Biochemist: The target is a family I36 peptidase inhibitor from Actinoplanes campanulatus: MAAVVGVSSPAFAIHQPDPFSCSWNRTFGSGDFLWLKILQTNPSAPWTPLCFVDAGSAWDLNVRSVVGLHTGNNAGIIGSDTVLWAFPKWHDDFTNYGTVRHLTIYS

The starting design is an 82-residue minibinder: QNPEKAVEFFEKFQGNPLFRKLMSLVAAALFKAIKRTKDKAKLERALDRFLAKLVEAAEDPDDITDKDVKKFKKEFEKLLNQ

Predicted complex (target, then binder):
Amino acid sequence: MAAVVGVSSPAFAIHQPDPFSCSWNRTFGSGDFLWLKILQTNPSAPWTPLCFVDAGSAWDLNVRSVVGLHTGNNAGIIGSDTVLWAFPKWHDDFTNYGTVRHLTIYS
Amino acid sequence: QNPEKAVEFFEKFQGNPLFRKLMSLVAAALFKAIKRTKDKAKLERALDRFLAKLVEAAEDPDDITDKDVKKFKKEFEKLLNQ
């Protein structure tokens, strides 16, 4: 599958797991997924996670209102309109990234 | 790709305001390129080459100048057009 140069294997960029798996990983799991922290208008739940897993690059993101980052067991690069940063594993912050355009998770 | 080297480099340089200015300019250029091209492999290669050039060229954050910022911004733009 992935042995041939230029063949699409891995066939896809990093994945967004379903919202239940994302919430489970945050609440009860290892916390090893990367998640963007998305600002919410509800003060009882001021942000919600949008999770990403597996190595690869997502170049067509338009994730608005990103107010934090949890990297879990992932190092990579995050790019927004104003930030380009190579993040380490197990980083957690509440930095205003604005609109995230690009995300890479390294193998 | 050398993720450990990239991470270590950013940890060393992220406190320098000229480095942050450079990264902001590079982020803006990358965003424009993302909007303009469907060839994302080209973008990935440009970013990888740029980061490698930064890691090899930059030894001391205290030596960064405005001239360096302009130089590396232009270099990234050239890589995006390859």
């Amino acid at each position: 599958m992935a042995a041939v140069v230029g063949v699409s294997s891995p066939a896809f960029a990093i994945h967004q797991p379903d919202p239940f798996s994302c919430s489970w990983n945050r609440t009860f799991g290892s916390g090893d997924f990367l998640w963007l922290k998305i600002l919410q208008t509800n003060p009882s739940a001021p942000w919600t996670p949008l999770c990403f897993v597996d190595a690869g690059s997502a170049w067509d993101l338009n994730v608005r209102s990103v107010v934090g980052l949890h990297t879990g067991n992932n190092a990579g690069i995050i790019g927004s309109d104003t930030v380009l940063w190579a993040f380490p594993k197990w980083h957690d912050d509440f930095t205003n990234y604005g609109t995230v355009r690009h995300l890479t998770i390294y193998s | 790709q050398n993720p450990e080297k990239a991470v270590e480099f950013f940890e060393k340089f992220q406190g320098n305001p000229l480095f942050r200015k450079l990264m902001s300019l590079v982020a803006a250029a990358l965003f424009k390129a993302i909007k303009r091209t469907k060839d994302k492999a080209k973008l990935e290669r440009a970013l990888d080459r740029f980061l490698a050039k930064l890691v090899e060229a930059a030894e001391d954050p205290d030596d960064i100048t405005d001239k360096d910022v302009k130089k590396f911004k232009k270099e990234f733009e050239k890589l995006l057009n390859q």

Where do they meet?

Structural biologist: On a patch of target strands and loops. Binder helix 1 lies against target Trp85 through Pro88 and Tyr106. Helix 2 covers target Asp81 through Leu84, Arg101 and Trp59, while helix 3 meets target Trp59, Asp60 and Ile77. All structures and binding effects here are computed estimates that experiments would have to confirm.

Biochemist: What do the binder mutations Gln1Arg and Phe10Glu do in the opening round?

Structural biologist: Predicted affinity decreases sharply. Gln1, in a loop, only grazes target Tyr106, whereas Phe10 in helix 1 rests on target Trp85 and Ala86. The variant has no reliable bound model. Putting a charge against those nonpolar residues is the likelier problem, though the mutations aren't separated.

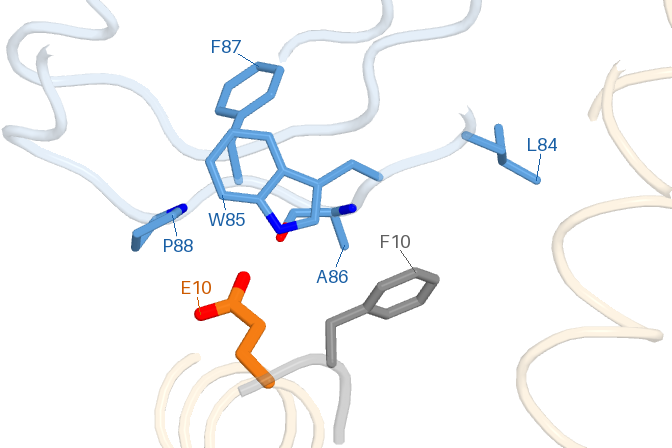
Phe10Glu overlaid on the earlier pose near target Trp85 and Ala86, with the old side chain gray, the new one orange and target residues blue. Only one of the repeated predictions is pictured each time, with dashes for its possible hydrogen bonds; the text follows the consensus of the predictions, so the two can differ.

Biochemist: What about Lys40Pro, in helix 3?

Structural biologist: It is expected to help, and it joins the baseline, the best design so far. Lys40 lies against target Trp59 and forms a salt bridge with target Asp60. Proline loses the bridge but keeps the tryptophan contact, and binder Leu47 gains contact with target Leu84. Its rigid, nonpolar ring may suit the indole well enough to outweigh the lost charge pair.

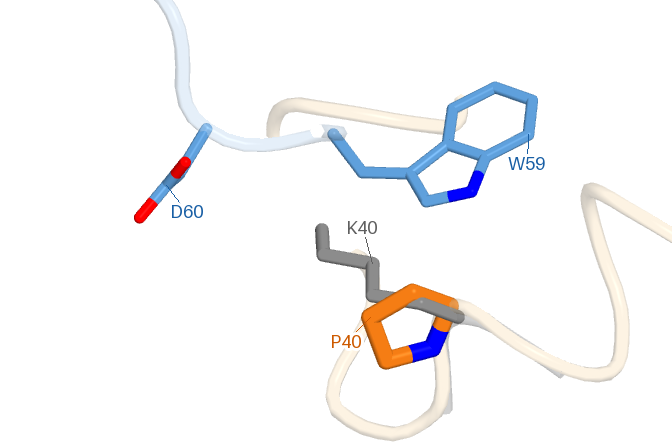
Lys40Pro beside target Trp59 and Asp60.

Biochemist: And Gln14Met with Glu44Lys?

Structural biologist: That pair is expected to hurt badly. In the baseline, Gln14 in helix 1 leans on target Trp85, while Glu44 in helix 3 touches target Trp59 and hydrogen-bonds to target Ser57. The variant can't be placed with confidence. Lysine cannot accept a hydrogen bond as glutamate does, which may contribute.

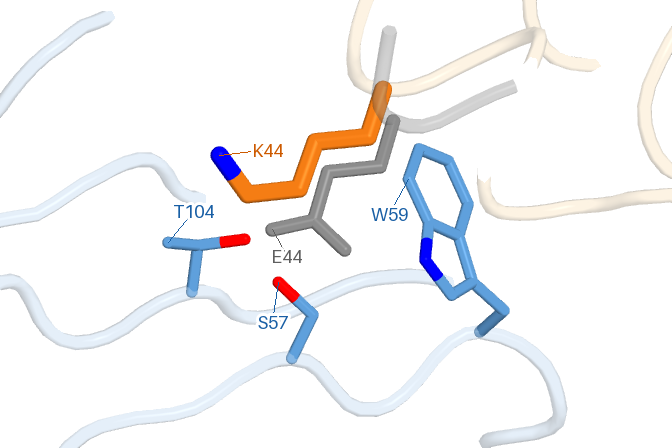
Glu44Lys with target Ser57, Trp59 and Thr104.

Biochemist: How do Ala28Val and Leu51Phe fare?

Structural biologist: Predicted affinity decreases greatly. Ala28 in helix 2 just brushes target Asp81, and Leu51 in helix 3 skims target Ile77 and Tyr106. Both replacements are bulkier, so crowding is possible, but there is no dependable complex to show it.

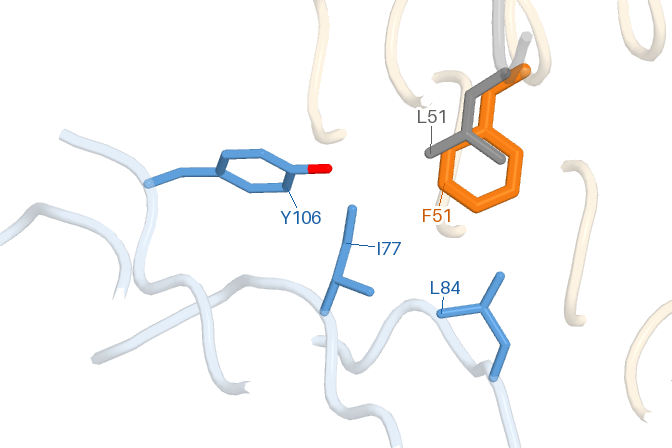
Leu51Phe with target Ile77, Leu84 and Tyr106.

Biochemist: What happens with Ala27Gly and Ile34Lys, both in helix 2?

Structural biologist: They are expected to hurt considerably. Ala27 nestles against target Thr82, Val83 and Leu84, and Ile34 against target Trp59. The new contacts are uncertain. Glycine removes a methyl group and can loosen a helix, while lysine puts a charge into a hydrophobic contact, so either could be responsible.

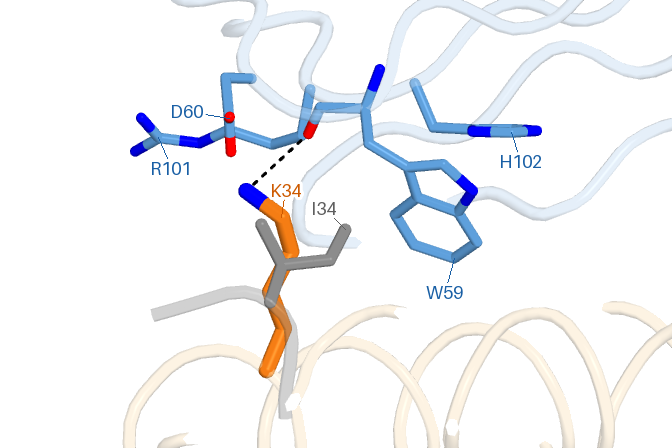
Ile34Lys near target Trp59 and Arg101.

Biochemist: And Pro3Glu, in helix 1?

Structural biologist: Predicted affinity is essentially unchanged, so the baseline keeps Pro3. Either side chain rests on target Tyr106, which suggests some tolerance there. Binder Phe31 loses its contact with target Asp81 at no apparent net cost.

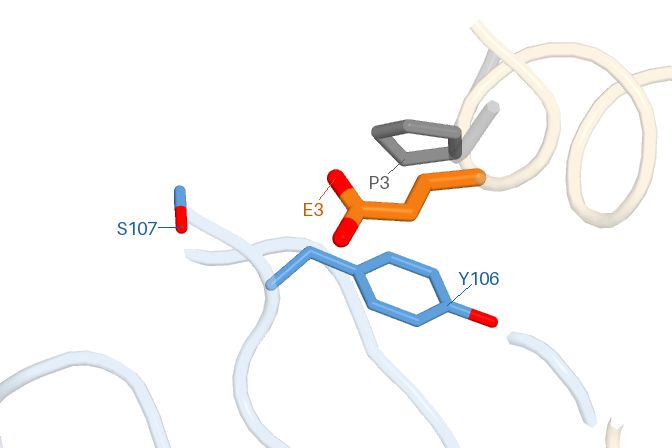
Pro3Glu beside target Tyr106 and Ser107.

Biochemist: What does the round with Gln14Glu and Leu51His give?

Structural biologist: A large decrease in predicted affinity. Gln14 sits on target Trp85, and Leu51 lightly touches target Ile77 and Tyr106. Added charge or polarity may be unwelcome beside these residues, but the variant's placement is too uncertain to tell.

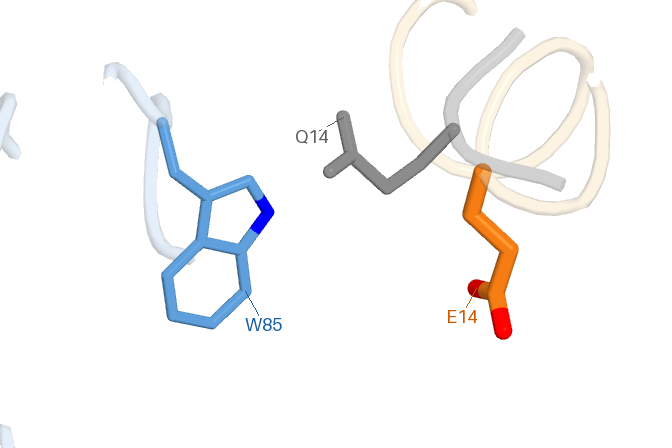
Gln14Glu overlaid on the earlier pose beside target Trp85.

Biochemist: How about Phe31Thr with Glu44Asp?

Structural biologist: Predicted affinity increases greatly, and both enter the baseline. Phe31 in helix 2 lies against target Asp81 and Arg101. Threonine keeps the arginine contact and hydrogen-bonds to the aspartate. Asp44 retains glutamate's bond to target Ser57 and its contact with target Trp59, and adds a hydrogen bond to that tryptophan.

Elsewhere, binder Ile34 gains target Arg101 and binder Leu47 gains target Trp59, although binder Lys35 comes close to the like-charged Arg101. Shorter polar side chains plausibly fit these polar partners better, but neither mutation can take the credit alone.

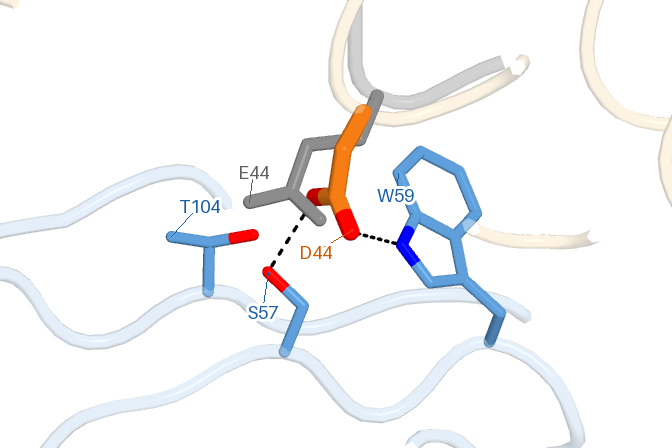
Glu44Asp with target Ser57, Trp59 and Thr104.

Biochemist: What follows from Met23Gln and Ala27Gly?

Structural biologist: They are expected to hurt severely. Met23 in helix 2 grazes target Leu84, and Ala27 now sits against target Thr82 and Val83. No convincing bound arrangement emerges. Both mutations reduce nonpolar surface along the same helix, which may matter.

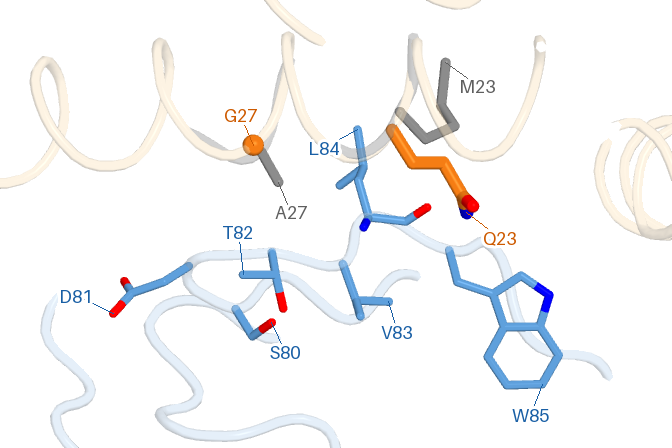
Ala27Gly and Met23Gln overlaid on the earlier pose near target Thr82, Val83 and Leu84.

Biochemist: And Ala27Arg with Leu47Phe?

Structural biologist: Predicted affinity decreases steeply. Ala27 fits against target Thr82 and Val83, while Leu47 in helix 3 spans target Trp59, Ile77 and Leu84. Larger residues may not fit either space, though their contacts can't be assigned.

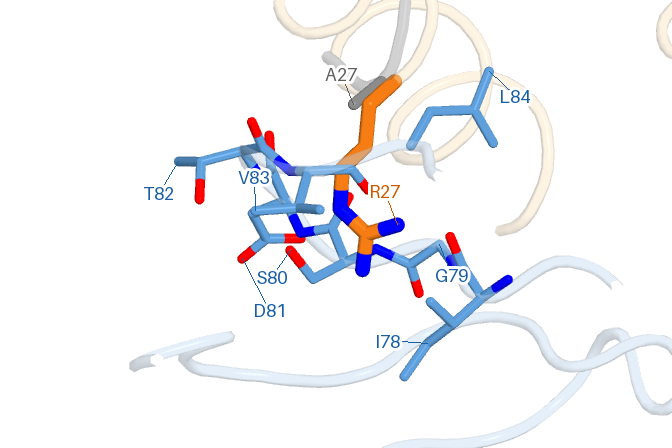
Ala27Arg overlaid on the earlier pose near target Thr82 and Val83.

Biochemist: What about Met23Gln with Leu25Ile?

Structural biologist: The combination is expected to hurt a great deal. Met23 has only its light touch on target Leu84, and Leu25, also in helix 2, has no consistent target partner. The variant lacks a trustworthy placement, and those contacts don't explain the loss.

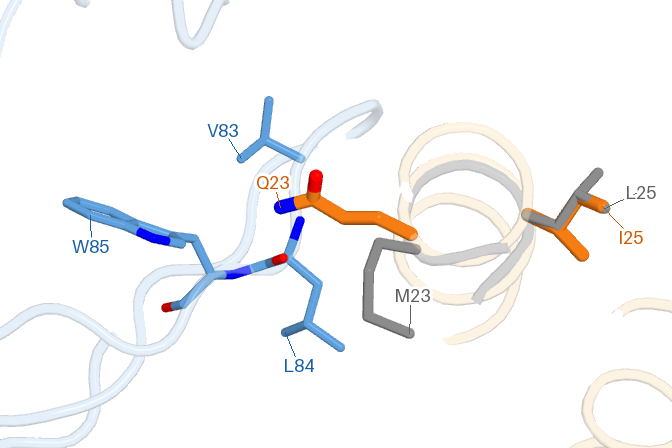
Met23Gln and Leu25Ile overlaid on the earlier pose near target Val83, Leu84 and Trp85.

Biochemist: And Met23Gln with Ala41Gly?

Structural biologist: Again, predicted affinity decreases sharply. Ala41 in helix 3 makes no lasting target contact, and the new interface is unresolved. Glycine could weaken that helix, but suspicion falls on the recurring Met23Gln beside target Leu84.

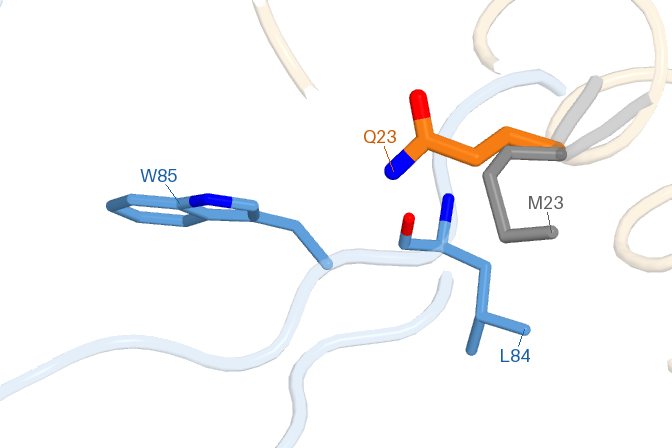
Met23Gln overlaid on the earlier pose beside target Leu84 and Trp85.

Biochemist: How does the round with Ala27Leu and Asp44Leu go?

Structural biologist: These are expected to hurt substantially. Leucine may crowd target Thr82 and Val83 where Ala27 fits, and it cannot make Asp44's hydrogen bonds to target Ser57 and Trp59. Without a credible complex, both explanations remain inferences.

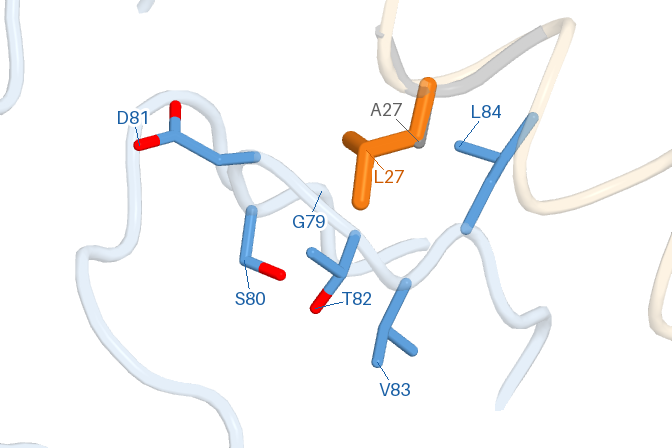
Ala27Leu overlaid on the earlier pose near target Thr82 and Val83.

Biochemist: What does Met23Gln do alone?

Structural biologist: Predicted affinity decreases greatly, so this mutation could account for the losses in the earlier pairs containing it. Methionine's glancing contact with target Leu84 hardly explains that, and glutamine's contacts can't be established. Perhaps methionine supports hydrophobic packing within the binder as well as at the interface.

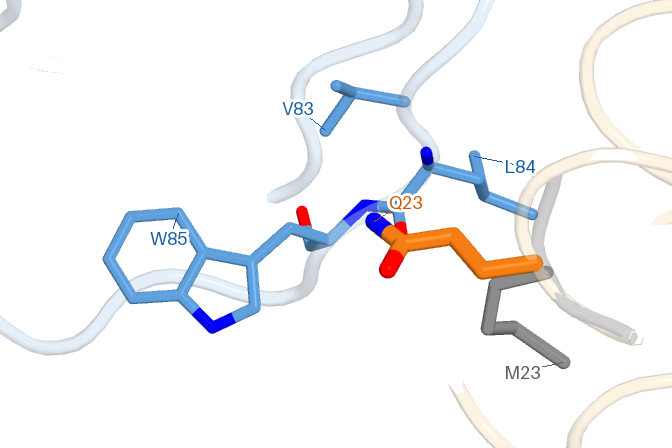
Met23Gln overlaid on the earlier pose near target Val83, Leu84 and Trp85.

Biochemist: And Phe10Met with Leu51Lys?

Structural biologist: They are expected to hurt badly. Phe10 covers target Trp85 and Ala86, and Leu51 now rests on target Ile77. The variant has no clear binding position. Losing the aromatic ring or placing a charge beside isoleucine could each be costly.

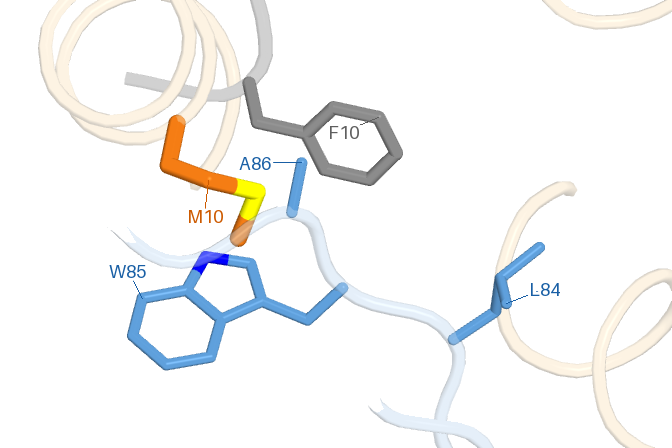
Phe10Met overlaid on the earlier pose near target Leu84, Trp85 and Ala86.

Biochemist: What about Gln14Ile and Ala28Arg?

Structural biologist: Predicted affinity decreases by a wide margin. Gln14 lies on target Trp85, and Ala28 just reaches target Asp81. Arginine might seem a natural partner for aspartate, but no reliable model supports that pairing. Its bulk or isoleucine's branching may interfere.

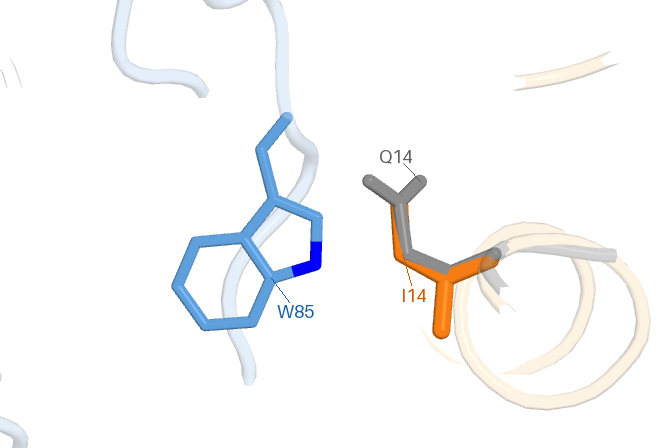
Gln14Ile overlaid on the earlier pose beside target Trp85.

Biochemist: And Ala6Ile with Ser24Thr?

Structural biologist: They are expected to help, and both are kept. In helix 1, Ile6 only brushes target Ala86 and Tyr106, as alanine does. In helix 2, Ser24 skims target Asp81 and Thr82, whereas Thr24 hydrogen-bonds to the backbone of target Thr82. Binder Val7 also picks up target Phe87. Threonine's methyl may help orient its hydroxyl, though either mutation could contribute.

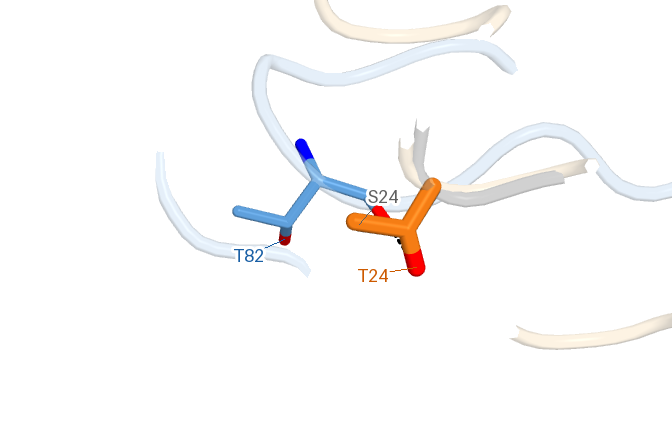
Ser24Thr beside target Thr82.

Biochemist: Which design is best overall?

Structural biologist: The one carrying Ala6Ile, Ser24Thr, Phe31Thr, Lys40Pro and Glu44Asp. Its predicted affinity is far above the starting design's, and its interface is confidently modelled. Its sequence is: QNPEKIVEFFEKFQGNPLFRKLMTLVAAALTKAIKRTKDPAKLDRALDRFLAKLVEAAEDPDDITDKDVKKFKKEFEKLLNQ

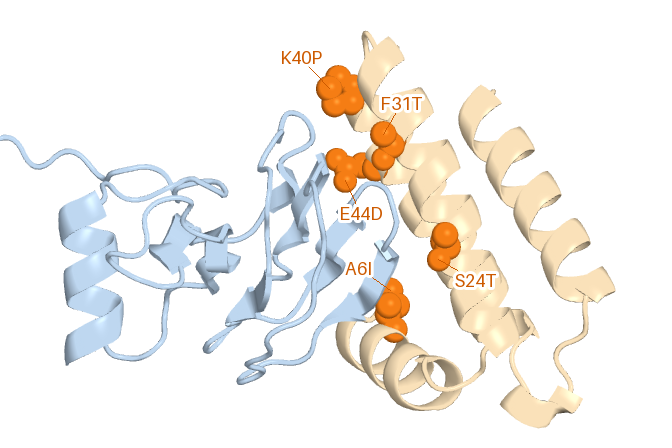
The whole final complex, with the target pale blue, the binder pale orange and side chains that differ from the start as orange spheres.

Biochemist: So what does this target want from a binder?

Structural biologist: The predictions favor nonpolar cover for its hydrophobic residues. Binder Leu30, Ile34, Pro40 and Leu43 surround target Trp59, binder Leu47 and Leu51 meet target Ile77, and binder Met23 and Val26 meet target Leu84. Binder Val7, aromatic Phe10 and neutral Gln14 cover target Trp85 through Pro88, while small Ala27 fits against target Thr82 and Val83.

They also favor short hydrogen-bonding side chains: binder Thr24 for the backbone of target Thr82, Thr31 for target Asp81, and Asp44 for target Ser57 and Trp59.

The clearest thing to avoid is glutamine at binder position 23. With less certainty, because these mutations come in pairs, the predictions disfavor charges at binder positions 10, 34 and 51, glycine or bulk at 27, larger residues at 28, aromatic rings at 51, replacing Gln14, and losing the carboxylate at 44.